Scientist: The target is a heavy metal transport/detoxification protein from Cyanobacteriota, possibly a single domain of it.

Target sequence: MALKLNVPTLDNSDAADTIKSVILSSEPDTKIDVDLDSKTITLDGEASEETYKQLIEAAGYNISTK

Starting nanobody, numbered sequentially along the chain: QVQLQESGGGLVQAGGSLRLSCAASGNIDSNGYRGWYRQAPGKEREFVAGIVGNGYTNYADSVKGRFTISRDNAKNTVYLQMNSLKPEDTAVYYCAVVQRVPGSRHEVQIYWGQGTQVTVSS

In silico complex, binder last:
């Protein structure tokens, strides 16, 4: 099941690259799609929503429920 | 259990430099992500710099060009070299380690240090 998270601080491709690098370092089989226009990240992988949220926060970005 | 100890904080004049160290002990994933964060009084904790096990680094815009994150795998230590310090860099600096949950293939947890105070006077 794909997880879609809103990351309001996702401002540029460097942010996207950072988030991808951090997530893939722990969860290398995750499929990641980043939409900079909507500031959303779509994740399809085996980790829990909580783990992906922790990884995004560790990368320095905020997650919103909206 | 992972334990983190920050050191190297202190009082410094604007324009000065400090190097922070974060020594990790316990059951450490040497390829795990490591980061530095800071929190000033009355503000939310904010990201400063991070380093992935493969050497990729990232920085907050406010510190790019002034701060450098690095690691010494032999000592299980991550460093933050802070140059050209400004009064707005004043905060408690925390290190964090992303660690795999014991027994899990896909779950992680973030461990935080206790923090070290950095004060930059104008």

All structures and binding outcomes here are computed predictions, not measurements.

What happens if we change the binder's arginine 100 to lysine and valine 108 to threonine, both in CDR3?

Colleague: Computed binding goes down. Arg100 hydrogen-bonds to the target's Ser26 backbone and forms a salt bridge with its Glu27, whereas Lys100 only grazes them. Thr108 still rests against target Thr51 but loses valine's backbone hydrogen bond there and its contact with Leu55. The binder's Glu107 also lets go of target Ser48.

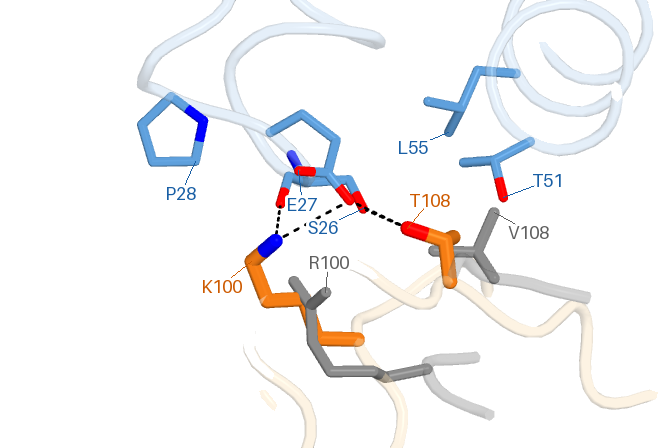
Arginine 100 to lysine and valine 108 to threonine near target Ser26, Glu27, Thr51 and Leu55, with old side chains gray, new ones orange and target residues blue. The close-ups each come from a single predicted structure, whose polar contacts are dashed; the text follows the consensus of the predictions, so the two can differ.

Scientist: And arginine 100 to lysine with arginine 105 to lysine and glutamine 109 to arginine?

Colleague: Predicted binding is about the same. This time Lys100 keeps arginine's links to target Ser26 and Glu27. The other two CDR3 positions make little or no contact before or after.

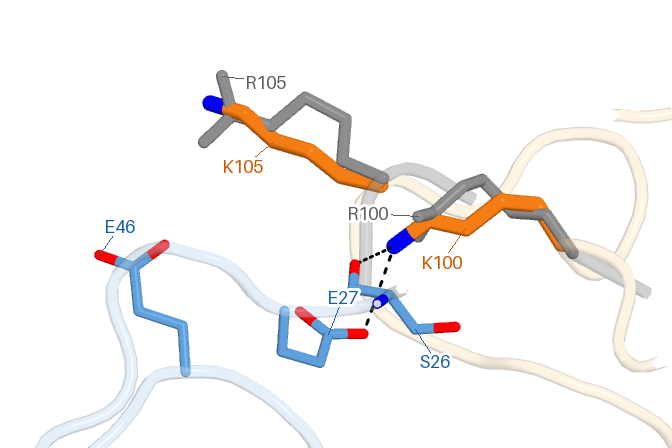
Arginine 100 to lysine and arginine 105 to lysine, with target Ser26, Glu27 and Glu46.

Scientist: What about arginine 34 to lysine in CDR1, plus isoleucine 110 to threonine in CDR3?

Colleague: The predicted effect is neutral. Neither residue at 34 engages the target. Ile110 lies against target Gln54 and Ala58, with a backbone hydrogen bond to Gln54, and Thr110 gives all this up. New contacts from the binder's Tyr33 and Val108 may compensate.

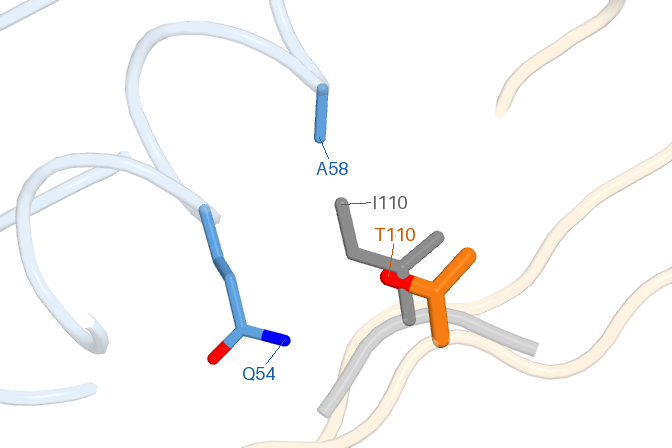
Isoleucine 110 to threonine, with target Gln54 and Ala58.

Scientist: Suppose we change asparagine 58 to glutamine in CDR2, with valine 98 to isoleucine and valine 108 to threonine in CDR3.

Colleague: That is expected to hurt, and the complex has no reliable placement. Asn58 originally touches target Thr18 and hydrogen-bonds to the Ala59 backbone, while Val98 only skims the target. A longer amide might misalign that bond, but the changes can't be separated.

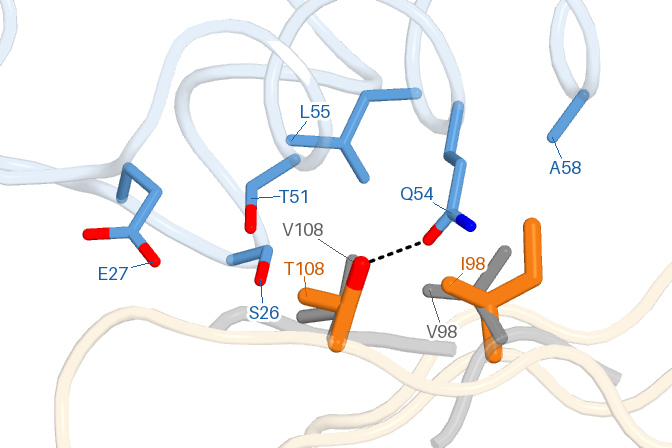
Valine 108 to threonine and valine 98 to isoleucine, with target Ser26, Thr51, Leu55 and Ala58.

Scientist: How does arginine 100 to lysine do alone?

Colleague: Computed binding holds level. Lys100 sits against target Ser26 and keeps the hydrogen bond to its backbone, though the Glu27 salt bridge is absent. Lysine appears to be an adequate substitute.

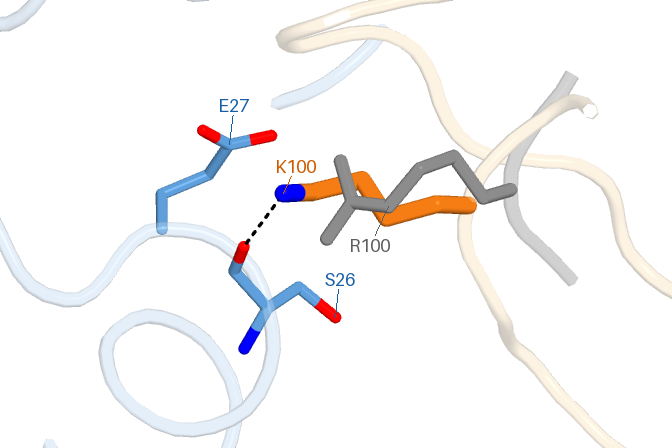
Arginine 100 to lysine, with target Ser26 and Glu27.

Scientist: And asparagine 54 to serine in CDR2, with valine 108 to histidine?

Colleague: There is no predicted gain or loss. Ser54 drops a faint contact with target Ser21. His108 keeps the backbone bond to target Thr51 and trades Leu55 for Ser26 and Glu27, hydrogen-bonding to the latter. The binder's Arg100 loses its bond to Ser26, perhaps cancelling any benefit.

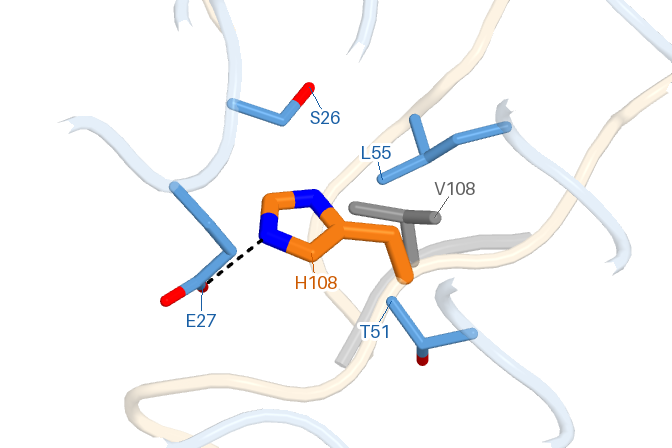
Valine 108 to histidine, with target Ser26, Glu27, Thr51 and Leu55.

Scientist: What if arginine 100 to lysine is paired with isoleucine 110 to threonine?

Colleague: The prediction is essentially unchanged. Lys100 holds both target Ser26 and Glu27, but Thr110 only brushes Gln54. The binder's Val98 picks up the contact with target Ala58, while its Glu107 loses hydrogen bonds to Ser48.

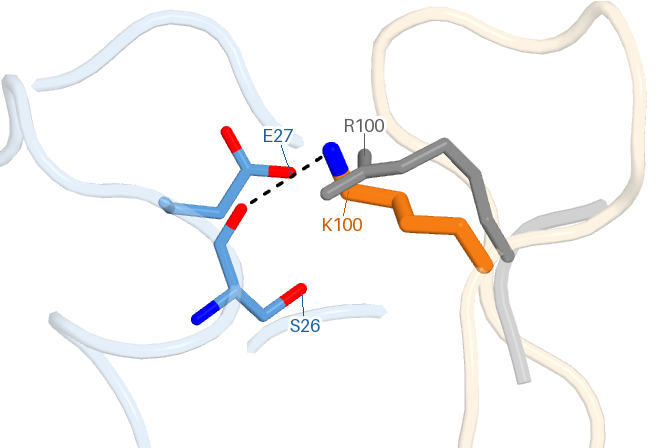
Arginine 100 to lysine, with target Ser26 and Glu27.

Scientist: How about tyrosine 33 to isoleucine in CDR1, asparagine 58 to aspartate and valine 108 to isoleucine?

Colleague: That gives a large predicted loss, with no trustworthy binding mode. Tyr33 originally covers target Val22 and Ala58 and hydrogen-bonds to the Ala58 backbone, a bond isoleucine's side chain cannot make. Aspartate likewise lacks asparagine's donor group, so both backbone attachments may fail together.

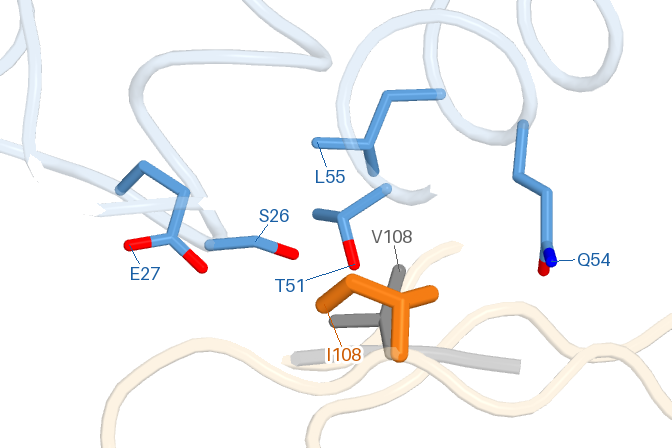
Valine 108 to isoleucine, with the variant laid onto the earlier design's pose near target Thr51, Gln54 and Leu55.

Scientist: And asparagine 58 to valine, arginine 105 to methionine and glutamate 107 to proline?

Colleague: The predicted effect is strongly negative, and the pose is uncertain. Arg105 has no steady contact to lose, but Glu107 hydrogen-bonds to target Ser48 and Thr51, and Asn58 to Ala59. Proline and valine side chains can do neither job, which plausibly contributes.

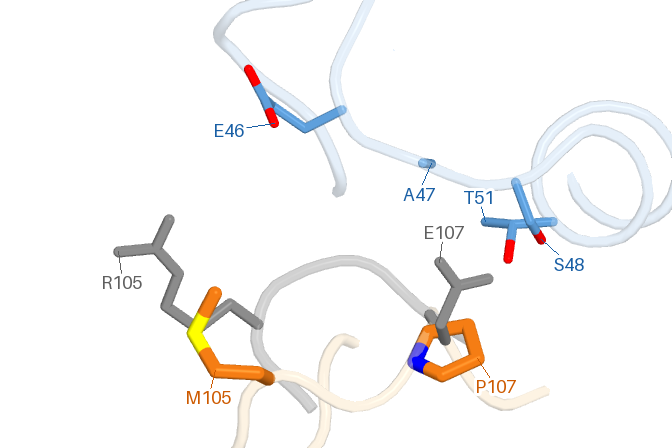
Glutamate 107 to proline and arginine 105 to methionine, with target Glu46, Ser48 and Thr51.

Scientist: What about tyrosine 33 to valine, valine 52 to leucine in CDR2, and arginine 100 to lysine?

Colleague: This variant is computed to be unfavorable, again without a dependable pose. Val52 originally touches target Ser21. Since Lys100 is tolerated alone, suspicion falls on the other changes, perhaps because small Val33 leaves target Val22 and Ala58 uncovered.

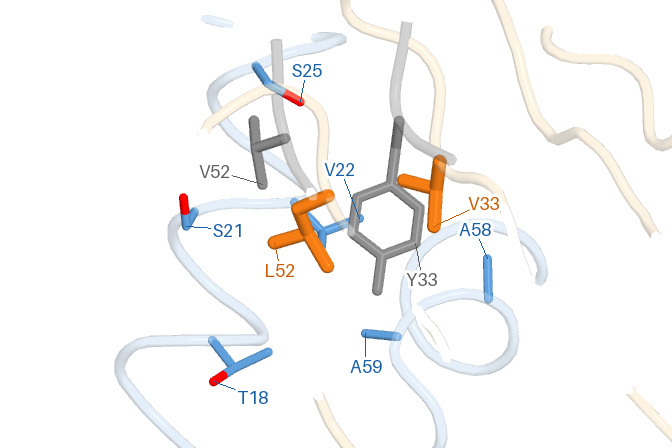
Tyrosine 33 to valine and valine 52 to leucine, with target Ser21, Val22 and Ala58.

Scientist: And tyrosine 33 to isoleucine by itself?

Colleague: Computed binding drops, and the binder finds no convincing position. With its neighbors unchanged, the design seems to need tyrosine's bulk or its hydrogen bond at target Val22 and Ala58.

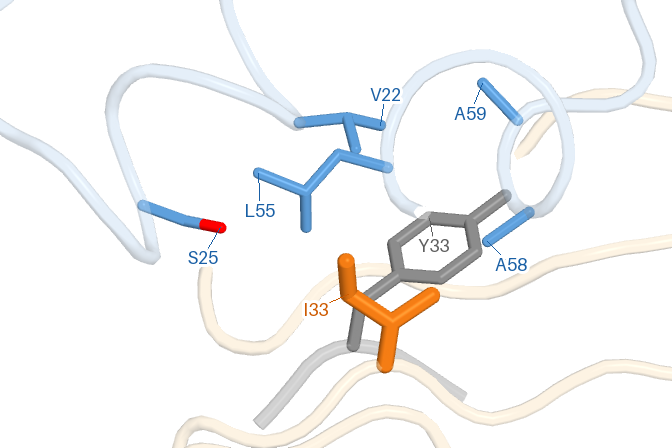
Tyrosine 33 to isoleucine, with target Val22, Ala58 and Ala59.

Scientist: What if tyrosine 33 to isoleucine comes with arginine 34 to lysine and valine 52 to phenylalanine?

Colleague: That is expected to help, and it becomes the current lead. Ile33 touches only target Ala58, but Phe52 leaves Ser21 and spreads over Thr18, Val22 and Ala59. Its ring may supply the nonpolar cover lost with tyrosine, although it isn't tested alone. Lys34 makes no steady contact. The binder's framework Tyr37 moves its hydrogen bond from the target's Ala58 backbone to that of Glu57.

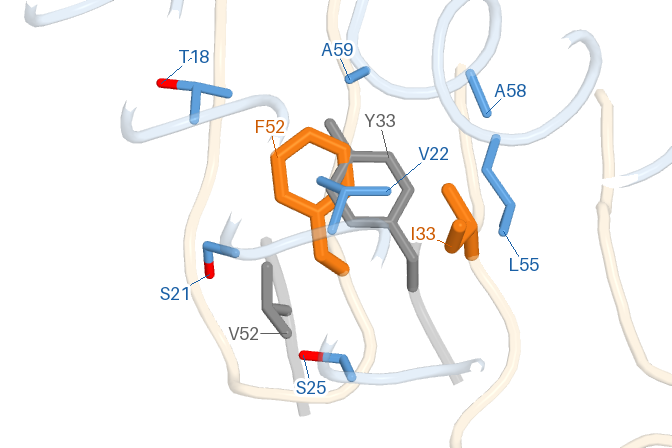
Valine 52 to phenylalanine and tyrosine 33 to isoleucine, with target Thr18, Val22, Ala58 and Ala59.

Scientist: From that lead, what about phenylalanine 52 to alanine, tyrosine 56 to phenylalanine in CDR2, and arginine 100 to leucine?

Colleague: Computed binding falls sharply, and no pose is credible. Alanine is probably too small to cover target Thr18, Val22 and Ala59, and leucine cannot form a salt bridge with Glu27. Tyr56 has only a glancing contact with target Ser21 to lose.

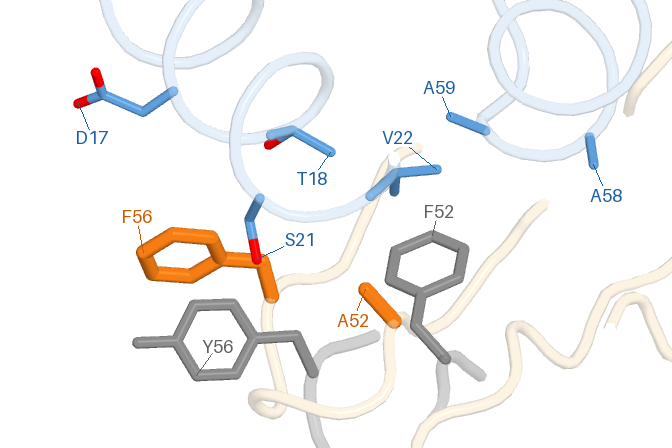
Phenylalanine 52 to alanine and tyrosine 56 to phenylalanine, with target Thr18, Ser21, Val22 and Ala59.

Scientist: And asparagine 58 to tryptophan, arginine 100 to leucine and histidine 106 to leucine in CDR3?

Colleague: The result is a predicted loss. Trp58 lies against target Thr18 and Val22 but lacks the Ala59 backbone bond. Leu100 disengages. Leu106 stays against target Glu46 and Ala47 without histidine's hydrogen bonds to Glu27 and Glu46. Nonpolar contact seems a poor substitute beside these acidic residues.

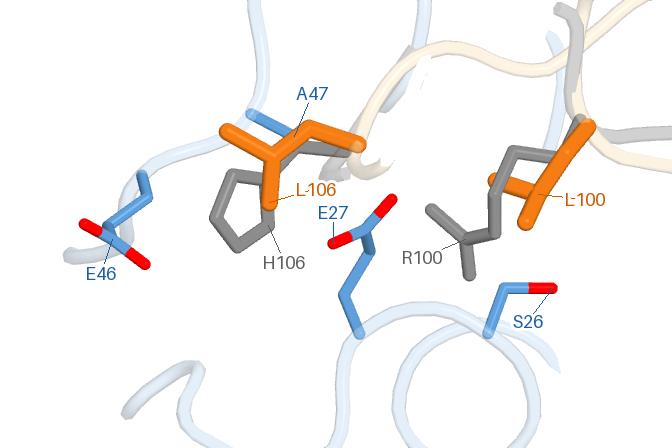
Histidine 106 to leucine and arginine 100 to leucine, with target Ser26, Glu27, Glu46 and Ala47.

Scientist: How does arginine 100 to lysine with isoleucine 110 to threonine fare in this background?

Colleague: The predicted effect is positive, so both carry forward into the current lead. Lys100 retains the links to target Ser26 and Glu27 and nestles against Ser26. Where Ile110 merely leans on target Gln54, Thr110 hydrogen-bonds to it through backbone and side chain. The same pair is neutral in the starting design, so the benefit apparently depends on the surrounding residues.

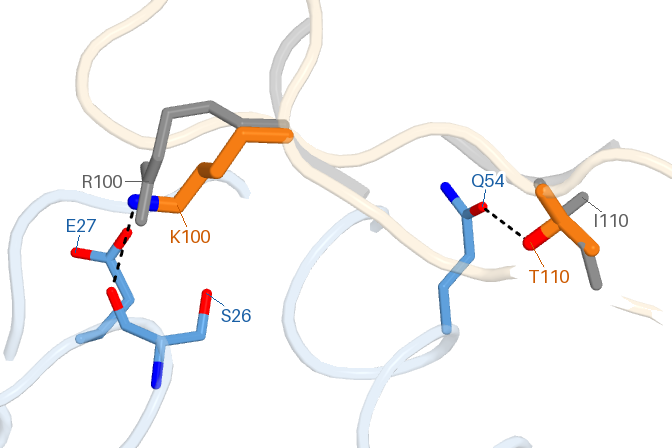
Arginine 100 to lysine and isoleucine 110 to threonine, with target Ser26, Glu27 and Gln54.

Scientist: What about phenylalanine 52 to leucine, glutamate 107 to glutamine and valine 108 to leucine?

Colleague: Together they are expected to hurt. Leu52 touches target Ser21 and Val22 but leaves Thr18 and Ala59. Gln107 loses the hydrogen bonds to target Ser48 and Thr51, suggesting the carboxylate matters. Leu108 adds contact with target Leu55, and its backbone bond shifts from Thr51 to Gln54.

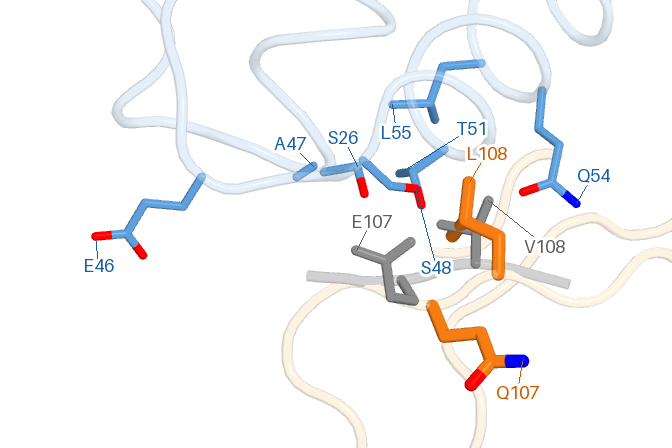
Valine 108 to leucine and glutamate 107 to glutamine, with target Ser48, Thr51, Gln54 and Leu55.

Scientist: And tyrosine 56 to glycine?

Colleague: It is computed to be favorable and joins the current lead. The contacts don't explain why: neither residue steadily touches the target here, and the binder's Asn54 even loses a hydrogen bond to target Ser21.

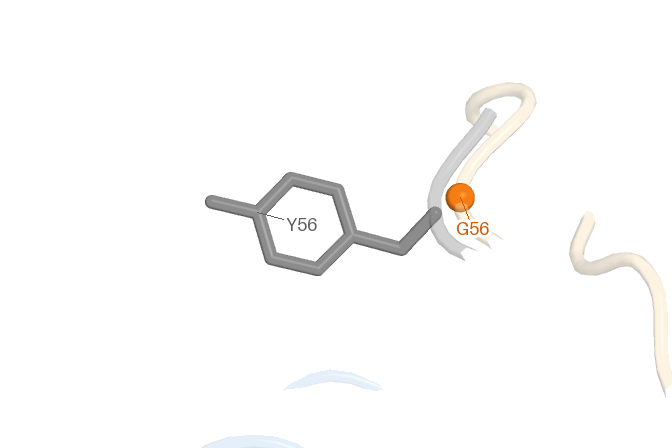
Tyrosine 56 to glycine, with no target residue close enough to draw.

Scientist: What about valine 98 to leucine, lysine 100 to valine and threonine 110 to serine?

Colleague: Computed binding goes down steeply. Leu98 extends from target Ala58 to Gln54 and Leu55, but Val100 loses the Ser26 hydrogen bond and Glu27 salt bridge, and Ser110 releases Gln54. The binder's Glu107 also loses its bonds to target Ser48. The lost polar links probably outweigh the added packing.

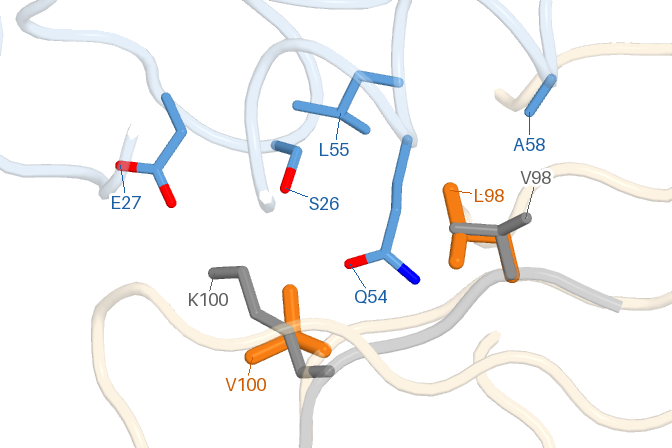
Valine 98 to leucine and lysine 100 to valine, with target Ser26, Glu27, Leu55 and Ala58.

Scientist: Which design comes out best overall?

Colleague: The one carrying Ile33, Lys34, Phe52, Gly56, Lys100 and Thr110. It is predicted to bind far better than the start, with a confidently modelled interface.

Final sequence: QVQLQESGGGLVQAGGSLRLSCAASGNIDSNGIKGWYRQAPGKEREFVAGIFGNGGTNYADSVKGRFTISRDNAKNTVYLQMNSLKPEDTAVYYCAVVQKVPGSRHEVQTYWGQGTQVTVSS

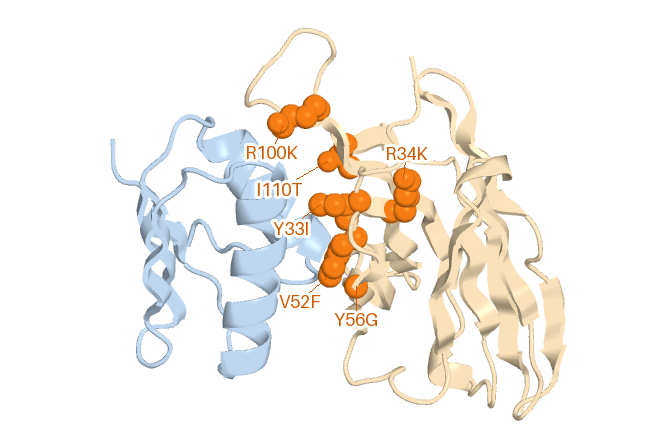
The final complex, with the target pale blue, the binder pale orange and side chains that differ from the start as orange spheres.

Scientist: So what does this target want from a binder?

Colleague: The predictions favor nonpolar cover over the target's Thr18, Val22, Ala58, Ala59 and Gly60, supplied by the binder's Phe52, Ile33, Val98 and framework Phe47. Beside these, the binder's Tyr37 and Asn58 hydrogen-bond to the target backbone at Glu57 and Ala59.

In CDR3 they favor mostly polar partners: a long positive side chain at 100 for target Ser26 and Glu27, histidine at 106 near Glu27 and Glu46, glutamate at 107 for Ser48 and Thr51, and threonine at 110 for Gln54. Valine at 108 fits against target Thr51, with histidine also tolerated. Position 56 in CDR2 needs no side chain.

They argue against removing the ring at 33 without supplying one at 52, replacing Asn58, or making 100, 106 and 107 nonpolar, though most of those warnings come from variants with several changes at once.